Designing a minibinder against ribosomal protein uL24

The target, large ribosomal subunit protein uL24: MHIKKGDKVIVITGKDKGKTGTVIEALPKRDRVVVEGVNIVKKHQKPTQMNPEGGITEFEAAIHVSNVMLLDPKTNKPTRVGTKIEDGKKVRVAKKSGEIIK

The starting design, a 94-residue minibinder: MERVEEITKELVDENEELMEDLNVRMKEFNGSLIAQFQYLDDDFNKKLFKKLKKQFKKFAKELKKKLKENGIKTKIFLDADFENKVFELQIVKQ

Predicted complex (target, then binder):
């Protein structure tokens, strides 16, 4: 999986198509990511003595990586990801711009 | 609330088989701990949902007992959401 925590992505399909956000959690074994502001699940919480009115919580739920594309850090446009060797280390690059994706 | 979260994480770790296909996220909400369990694979159906719902009812009972053994009385609410593939526990200190 080529997407990591901290990457900026755009949603390319589904109900959140066109939204951008930062990856807050990567789940490489399941090909899933959690993206800030994307796939939000809202729940009504039960009233308690401390909070008798209850309330609504929001959690981003994970989505499949096929639903997103990485944003090129230079152009801020969707990009495919390549790799190259930089100073003896394997690094990710935006294919169109050649910009390194840290 | 930190001790409640710590004990909850311990029980999650003790239940590796239940948690294998789930992503777990927790946060505090107005004096409650909210634990979200999202099913991640494509094979989710009504049969699996009912099976997991029963397992989370059991997990909630075990969690309440474990918290009580550590001096913390709680009430725990389970929400099961088939459409979002999510099970949530709201853990409230008494």
């Amino acid at each position: 999986m080529h997407i990591k925590k901290g990457d900026k992505v755009i949603v390319i399909t589904g109900k959140d198509k066109g939204k951008t956000g930062t990856v807050i959690e990567a789940l490489p074994k399941r090909d899933r990511v959690v993206v800030e502001g994307v796939n939000i699940v809202k729940k009504h919480q039960k009233p308690t003595q401390m909070n008798p009115e209850g309330g609504i919580t929001e959690f981003e739920a994970a989505i499949h990586v096929s639903n997103v594309m990485l944003l090129d850090p230079k152009t801020n446009k969707p990009t495919r990801v390549g790799t190259k060797i930089e100073d003896g280390k394997k690094v990710r690059v935006a294919k169109k711009s050649g910009e390194i994706i840290k | 609330m930190e001790r409640v979260e710590e004990i909850t994480k311990e029980l999650v770790d003790e239940n590796e088989e239940l948690m294998e296909d789930l992503n777990v996220r927790m946060k505090e909400f107005n004096g409650s701990l909210i634990a979200q369990f999202q099913y991640l694979d494509d094979d989710f159906n009504k049969k699996l949902f009912k099976k997991l719902k029963k397992q989370f009812k059991k997990f909630a009972k075990e969690l309440k007992k474990k918290l009580k053994e550590n001096g913390i009385k709680t009430k725990i609410f389970l929400d099961a959401d088939f459409e979002n593939k999510v099970f949530e526990l709201q853990i409230v200190k008494q």

The site is a stretch of target strands and loops facing the binder's sheet. It includes the target's basic Arg30, Arg32, Lys43 and Lys46, polar Gln45 and Thr57, aromatic Phe59 and acidic Glu60. All structures here are computed, and every effect on binding is a prediction drawn from them, not a measurement. Mutations are in the binder, and each variant is built from and compared with the best design so far, the incumbent.

In which direction does Gln90→Gly push predicted binding? Sharply downward. Gln90, on the binder's fourth strand, lies against target Gln45 and Lys46 and hydrogen bonds to the Lys46 backbone. The variant cannot be placed reliably on the target. Glycine has no side chain to make those contacts and tends to destabilize strands, and either could account for the loss.

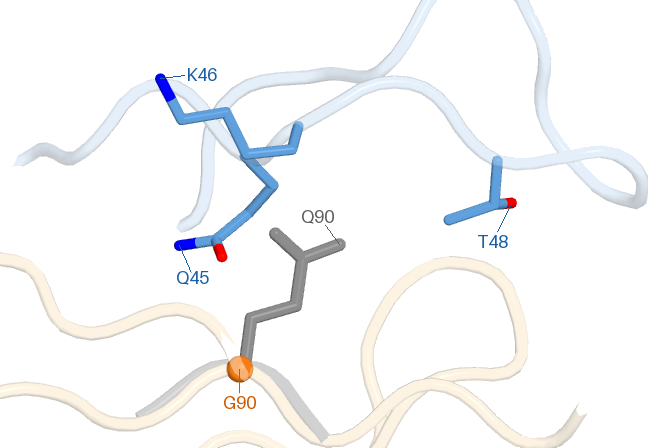
Gln90→Gly overlaid on the incumbent's pose, with the old side chain gray, the new residue orange, and target Gln45, Lys46 and Thr48 blue. Throughout, dashed lines are the polar contacts of just the one model drawn; only those that persist from model to model count as bonds in the text.

Does the Glu88→Gln variant outperform the incumbent? Yes, it is predicted to bind better, and the mutation is carried forward. On the fourth strand, Glu88 rests against target Lys43 and hydrogen bonds to target Gln45; in this model Gln88 keeps only the Lys43 contact. The contacts do not explain the gain, though a neutral amide may be easier to bury than a carboxylate.

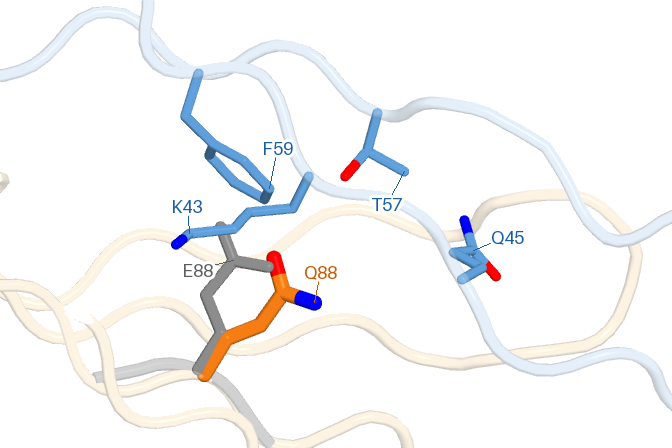
Glu88→Gln with target Lys43, Gln45, Thr57 and Phe59.

Is predicted binding impaired by Lys27→Met/Phe29→Asn/Ser32→Asn/Gln38→Ile? Yes, severely. On the binder's first two strands, Lys27 and Gln38 hydrogen bond to the target backbone at Glu58 and Ala62, respectively. Binder Phe29 covers target Gln45 and Gly55 through Thr57, while binder Ser32 grazes target Thr48. No dependable pose emerges for the variant. Methionine and isoleucine side chains cannot replace those hydrogen bonds, but the blame cannot be assigned to one mutation.

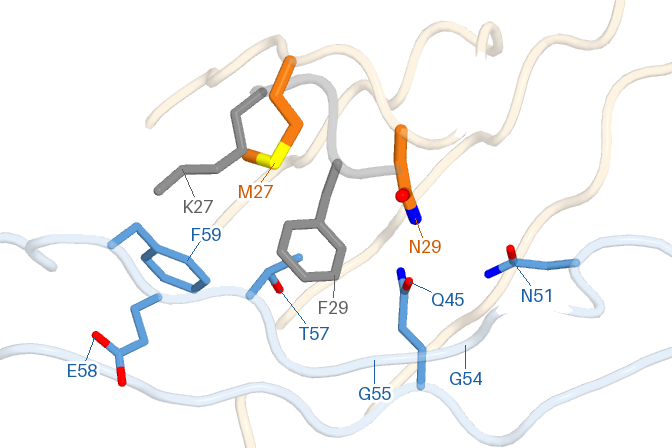
Phe29→Asn and Lys27→Met with target Gln45, Asn51, Thr57, Glu58 and Phe59.

Which way does Phe29→Leu move predicted binding? It stays about level, and the incumbent keeps Phe29. The smaller residue on the first strand gives up target Gly55 and Ile56, retains Thr57, and hydrogen bonds through its backbone to target Gln45. Binder Asn30 also gains a hydrogen bond to Gln45, and binder Ile34 reaches Thr57. The new contacts plausibly offset the lost packing.

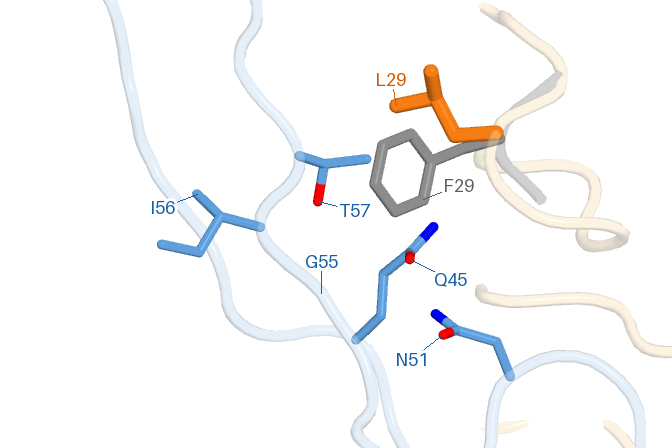
Phe29→Leu with target Gln45, Asn51, Gly55, Ile56 and Thr57.

Does Phe77→Tyr beat the incumbent at binding? No, they are predicted to perform alike, so Phe77 stays. Either ring, projecting from the third strand, lies against target Lys46. The added hydroxyl appears to bring neither a useful partner nor a penalty.

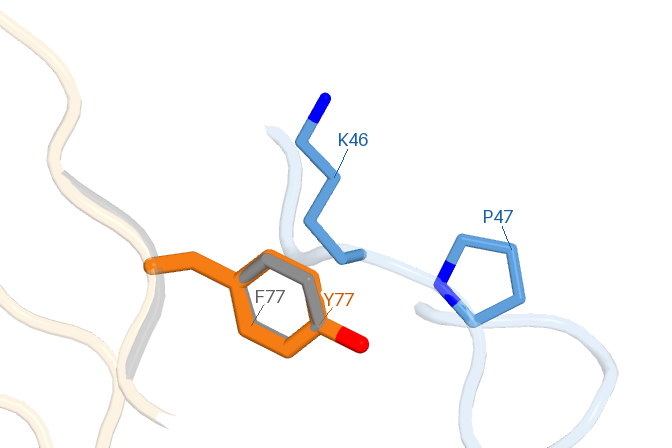
Phe77→Tyr with target Lys46 and Pro47.

Does modelled binding suffer with Gln38→Met/Asp41→Lys/Phe77→Asn/Asp81→Ala? Yes, greatly. These mutations remove the side chains that bond to the target's Ala62 backbone, lean on its Lys46 and form a salt bridge with its Lys43. They also put a positive charge at binder loop position 41, near target Arg30. Any of these could hurt, and the variant's placement is too uncertain to say more.

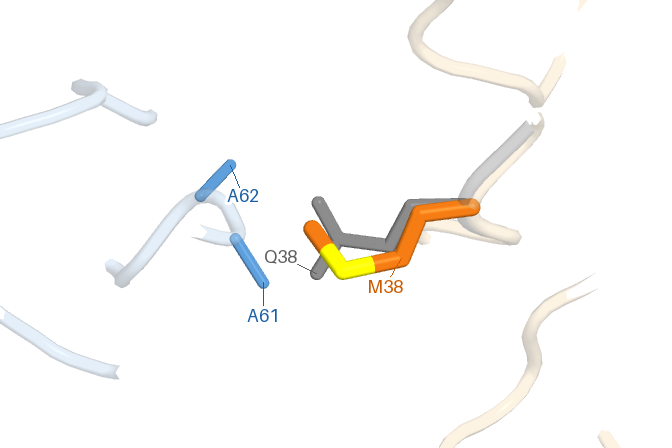
Gln38→Met overlaid on the incumbent's pose, with target Ala61 and Ala62.

In which direction does Lys27→Met/Ser32→Tyr/Ile34→Val/Gln90→Asn push expected binding? Far downward. In the incumbent, Lys27 and Gln90 bond to the target backbone, and Ile34 sits against target Gln45 and Phe59. The variant finds no convincing position. Shorter side chains at 34 and 90 may fall short of their partners, methionine lacks lysine's amino group, and tyrosine may crowd target Thr48, but these effects are not separated.

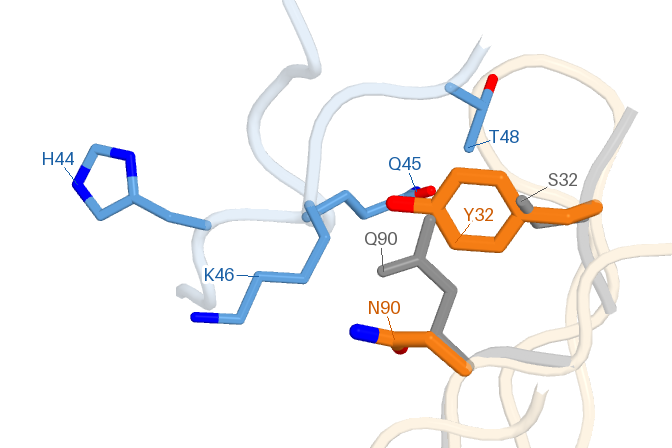
Gln90→Asn and Ser32→Tyr overlaid on the incumbent's pose, with target His44, Gln45, Lys46 and Thr48.

Does the Asn30→Tyr variant outperform the incumbent? Yes, its predicted binding is better, and it takes over with Gln88 and Tyr30. In the loop after the binder's first strand, both the old and new residues touch target Asn51. The ring may offer a broader surface, but no new partner explains the gain.

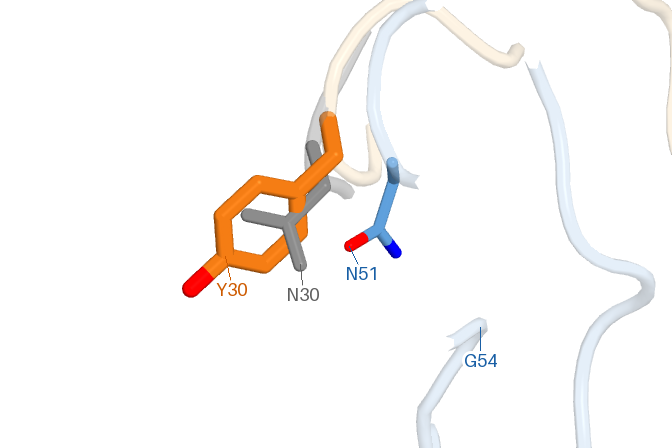
Asn30→Tyr with target Asn51 and Gly54.

Is predicted binding impaired by Asp41→Ile? Yes, badly. Binder Asp41 only brushes target Arg30 and Arg32, yet the variant has no trustworthy pose. Charges attract without close packing, so an acid near these arginines may matter more than its contacts suggest. Aspartate may also suit the shape of the binder's loop better than branched isoleucine.

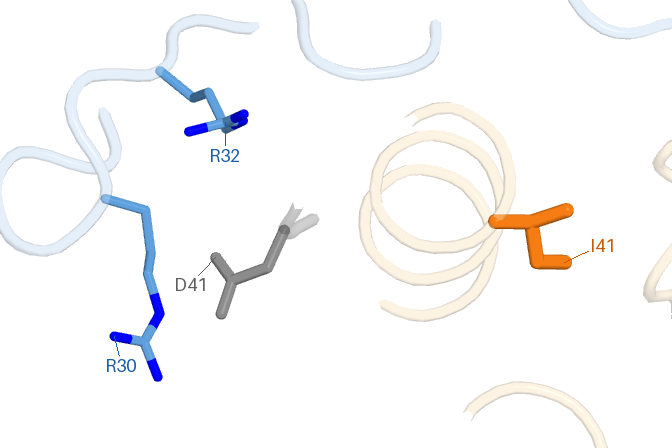
Asp41→Ile overlaid on the incumbent's pose, with target Arg30 and Arg32.

Where does Arg25→Glu send computed binding? Steeply downward. From the first strand, Arg25 lies across target Val34 and Phe59 and holds target Glu60 by both a salt bridge and a hydrogen bond to its backbone. The variant's contacts cannot be established, but reversing the charge probably turns attraction to Glu60 into repulsion.

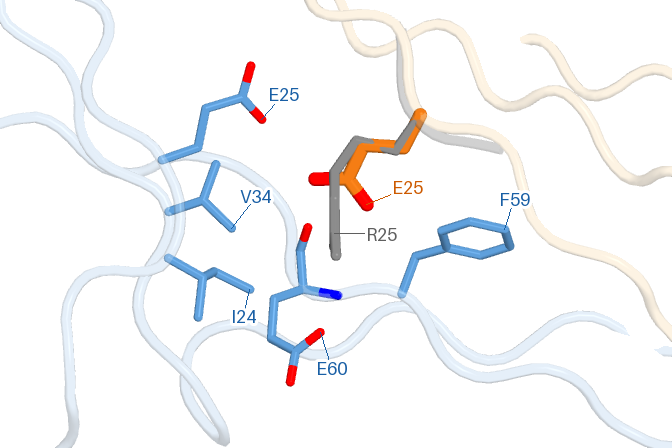
Arg25→Glu overlaid on the incumbent's pose, with target Glu25, Val34, Phe59 and Glu60.

Does Lys27→Met alone outperform the incumbent? No, it is predicted to bind far worse. Methionine keeps the contact with target Phe59 and adds target Thr57, but loses the hydrogen bond to the target's Glu58 backbone. Extra packing apparently cannot replace lysine's charged tip. This mutation may therefore have contributed to the earlier losses that included it.

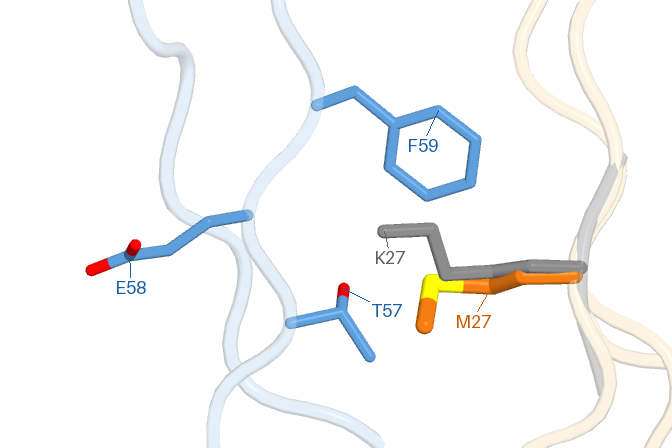
Lys27→Met with target Thr57, Glu58 and Phe59.

Is predicted binding impaired by Phe29→Leu/Tyr30→Asn/Ser32→Ala/Ile34→Met? Not at all; it is enhanced, and all four mutations pass into the new incumbent. Leu29 again trades target Gly55 and Ile56 for a hydrogen bond from its own backbone to target Gln45. The restored Asn30 keeps target Asn51 and bonds to Gln45 and the target's Gly54 backbone. On the second strand, Met34 adds target Thr57 to the Gln45 and Phe59 contacts of isoleucine, while position 32 shifts its faint touch from target Thr48 to Gln45.

Binder Gln88, which bonds to Gln45 in the outgoing incumbent's model, now bonds instead to target Thr57 and the His44 backbone. Since Leu29 alone is neutral and Tyr30 earlier beats Asn30, the mutations may work together, though Ala32 and Met34 are never tested singly.

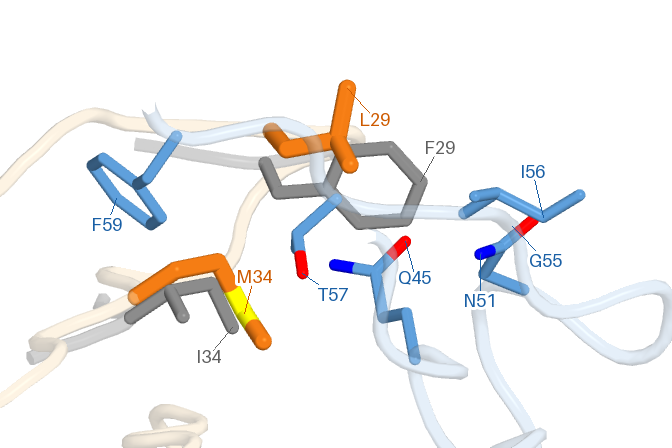
Phe29→Leu and Ile34→Met with target Gln45, Gly55, Ile56, Thr57 and Phe59.

In which direction does Phe77→Asn push modelled binding? Strongly downward. In this incumbent the ring spans target Lys46 and Thr48, whereas asparagine reaches only Lys46. Binder Gln88 also loses its hydrogen bonds to target His44 and Thr57, merely resting against the latter. Given that tyrosine is tolerated, position 77 seems to need a broad side chain such as an aromatic ring.

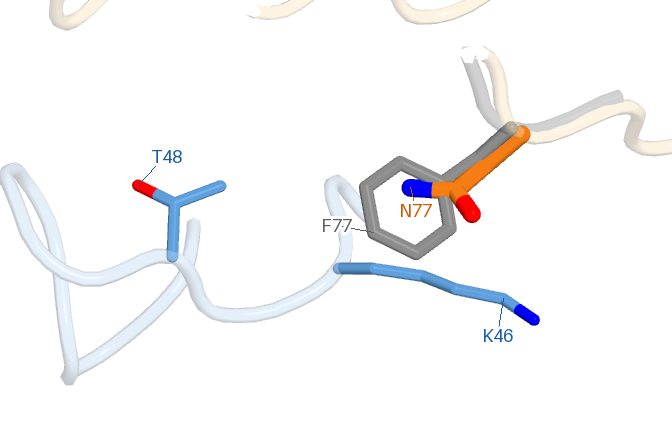
Phe77→Asn with target Lys46 and Thr48.

Does Arg25→Asp/Ala32→Leu/Gln36→Thr/Asn84→Glu outperform the incumbent? No, its predicted binding falls far short. In the incumbent, Arg25 pairs with target Glu60, Gln36 meets target Phe59, loop residue Asn84 meets target Val41, and Ala32 skims target Gln45. The variant yields no reliable complex. An acid at 25 is a likely culprit, given the glutamate result, but the other mutations may contribute.

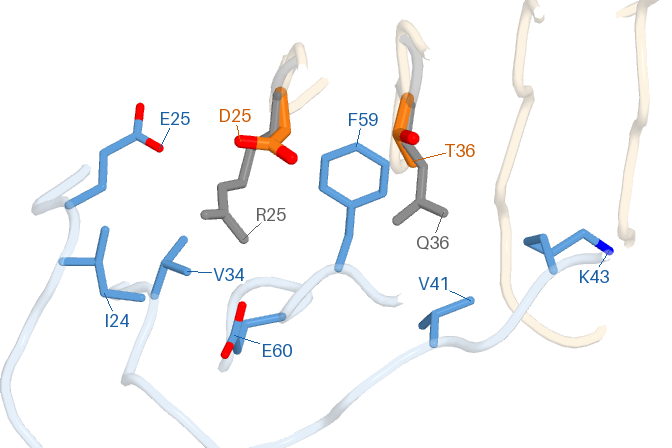
Arg25→Asp and Gln36→Thr overlaid on the incumbent's pose, with target Val34, Val41, Lys43, Phe59 and Glu60.

Is computed binding weakened by Gln36→Val? Yes, by a wide margin. Both side chains reach target Phe59 from the second strand, and binder Val86 now touches it too. However, binder Lys27 and Met34 lose that ring, and binder Asp81 no longer packs against target Lys43. The short, branched valine seems to disturb the fit of its neighbours.

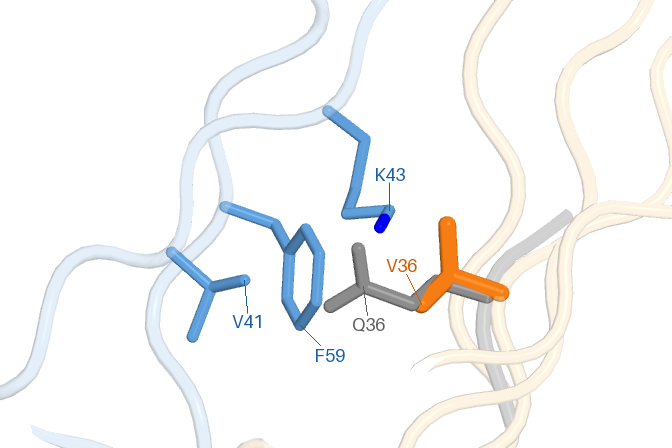
Gln36→Val with target Val41, Lys43 and Phe59.

Which way does Lys27→Phe/Ala32→Tyr/Gln38→Val/Asn84→Asp move predicted binding? Far downward. The binder gives up side chains that bond to the target backbone at Glu58 and Ala62, adds bulk near target Gln45, and places a charge by target Val41. No credible pose results. Losing Lys27 is already costly with methionine, making it a suspect here, although no mutation is isolated.

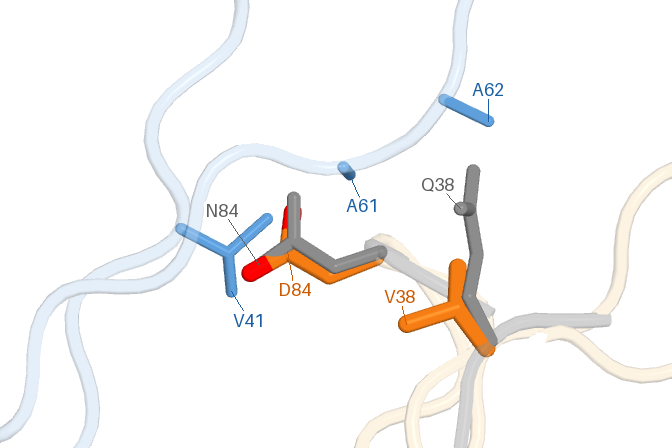
Gln38→Val and Asn84→Asp overlaid on the incumbent's pose, with target Val41, Ala61 and Ala62.

The best design overall carries Phe29→Leu/Ser32→Ala/Ile34→Met/Glu88→Gln. It has a confidently modelled interface and is predicted to bind far better than the start.

Its sequence: MERVEEITKELVDENEELMEDLNVRMKELNGALMAQFQYLDDDFNKKLFKKLKKQFKKFAKELKKKLKENGIKTKIFLDADFENKVFQLQIVKQ

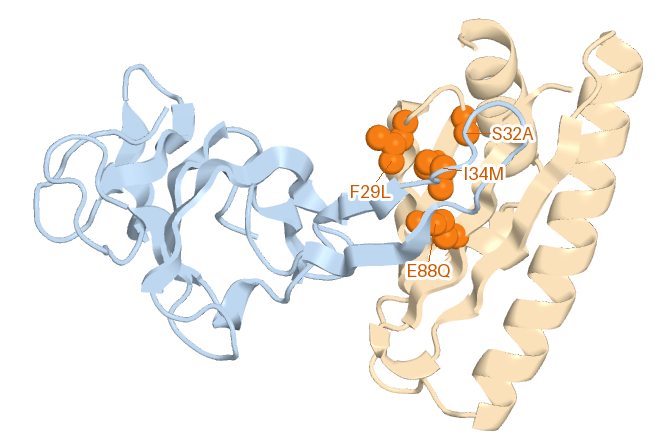
The whole final complex, with the target pale blue, the binder pale orange, and side chains that differ from the start as orange spheres.

Against this target, the predictions favor long polar side chains that reach the backbone. Single mutations support binder Arg25 at target Glu60, binder Lys27 at target Glu58, and binder Gln90 at target Lys46. Binder Gln38 plays a similar part at target Ala62, but is changed only in combinations. The target's basic residues are met by binder acids: Asp21, Asp41 and Asp42 at Arg30 and Arg32, and Asp79 and Asp81 at Lys43. Of these, only Asp41 is tested alone, and at nearby binder position 88 neutral glutamine is preferred to glutamate.

Around target Gln45, Thr57 and Phe59, the predictions favor binder Leu29, Asn30, Ala32 and Met34 as a set, alongside Gln36. Against target Lys46 they favor an aromatic ring at binder position 77. They argue against an acid at binder position 25, glycine at 90, a small polar residue at 77, and hydrophobic replacements for Lys27, Gln36 or Asp41.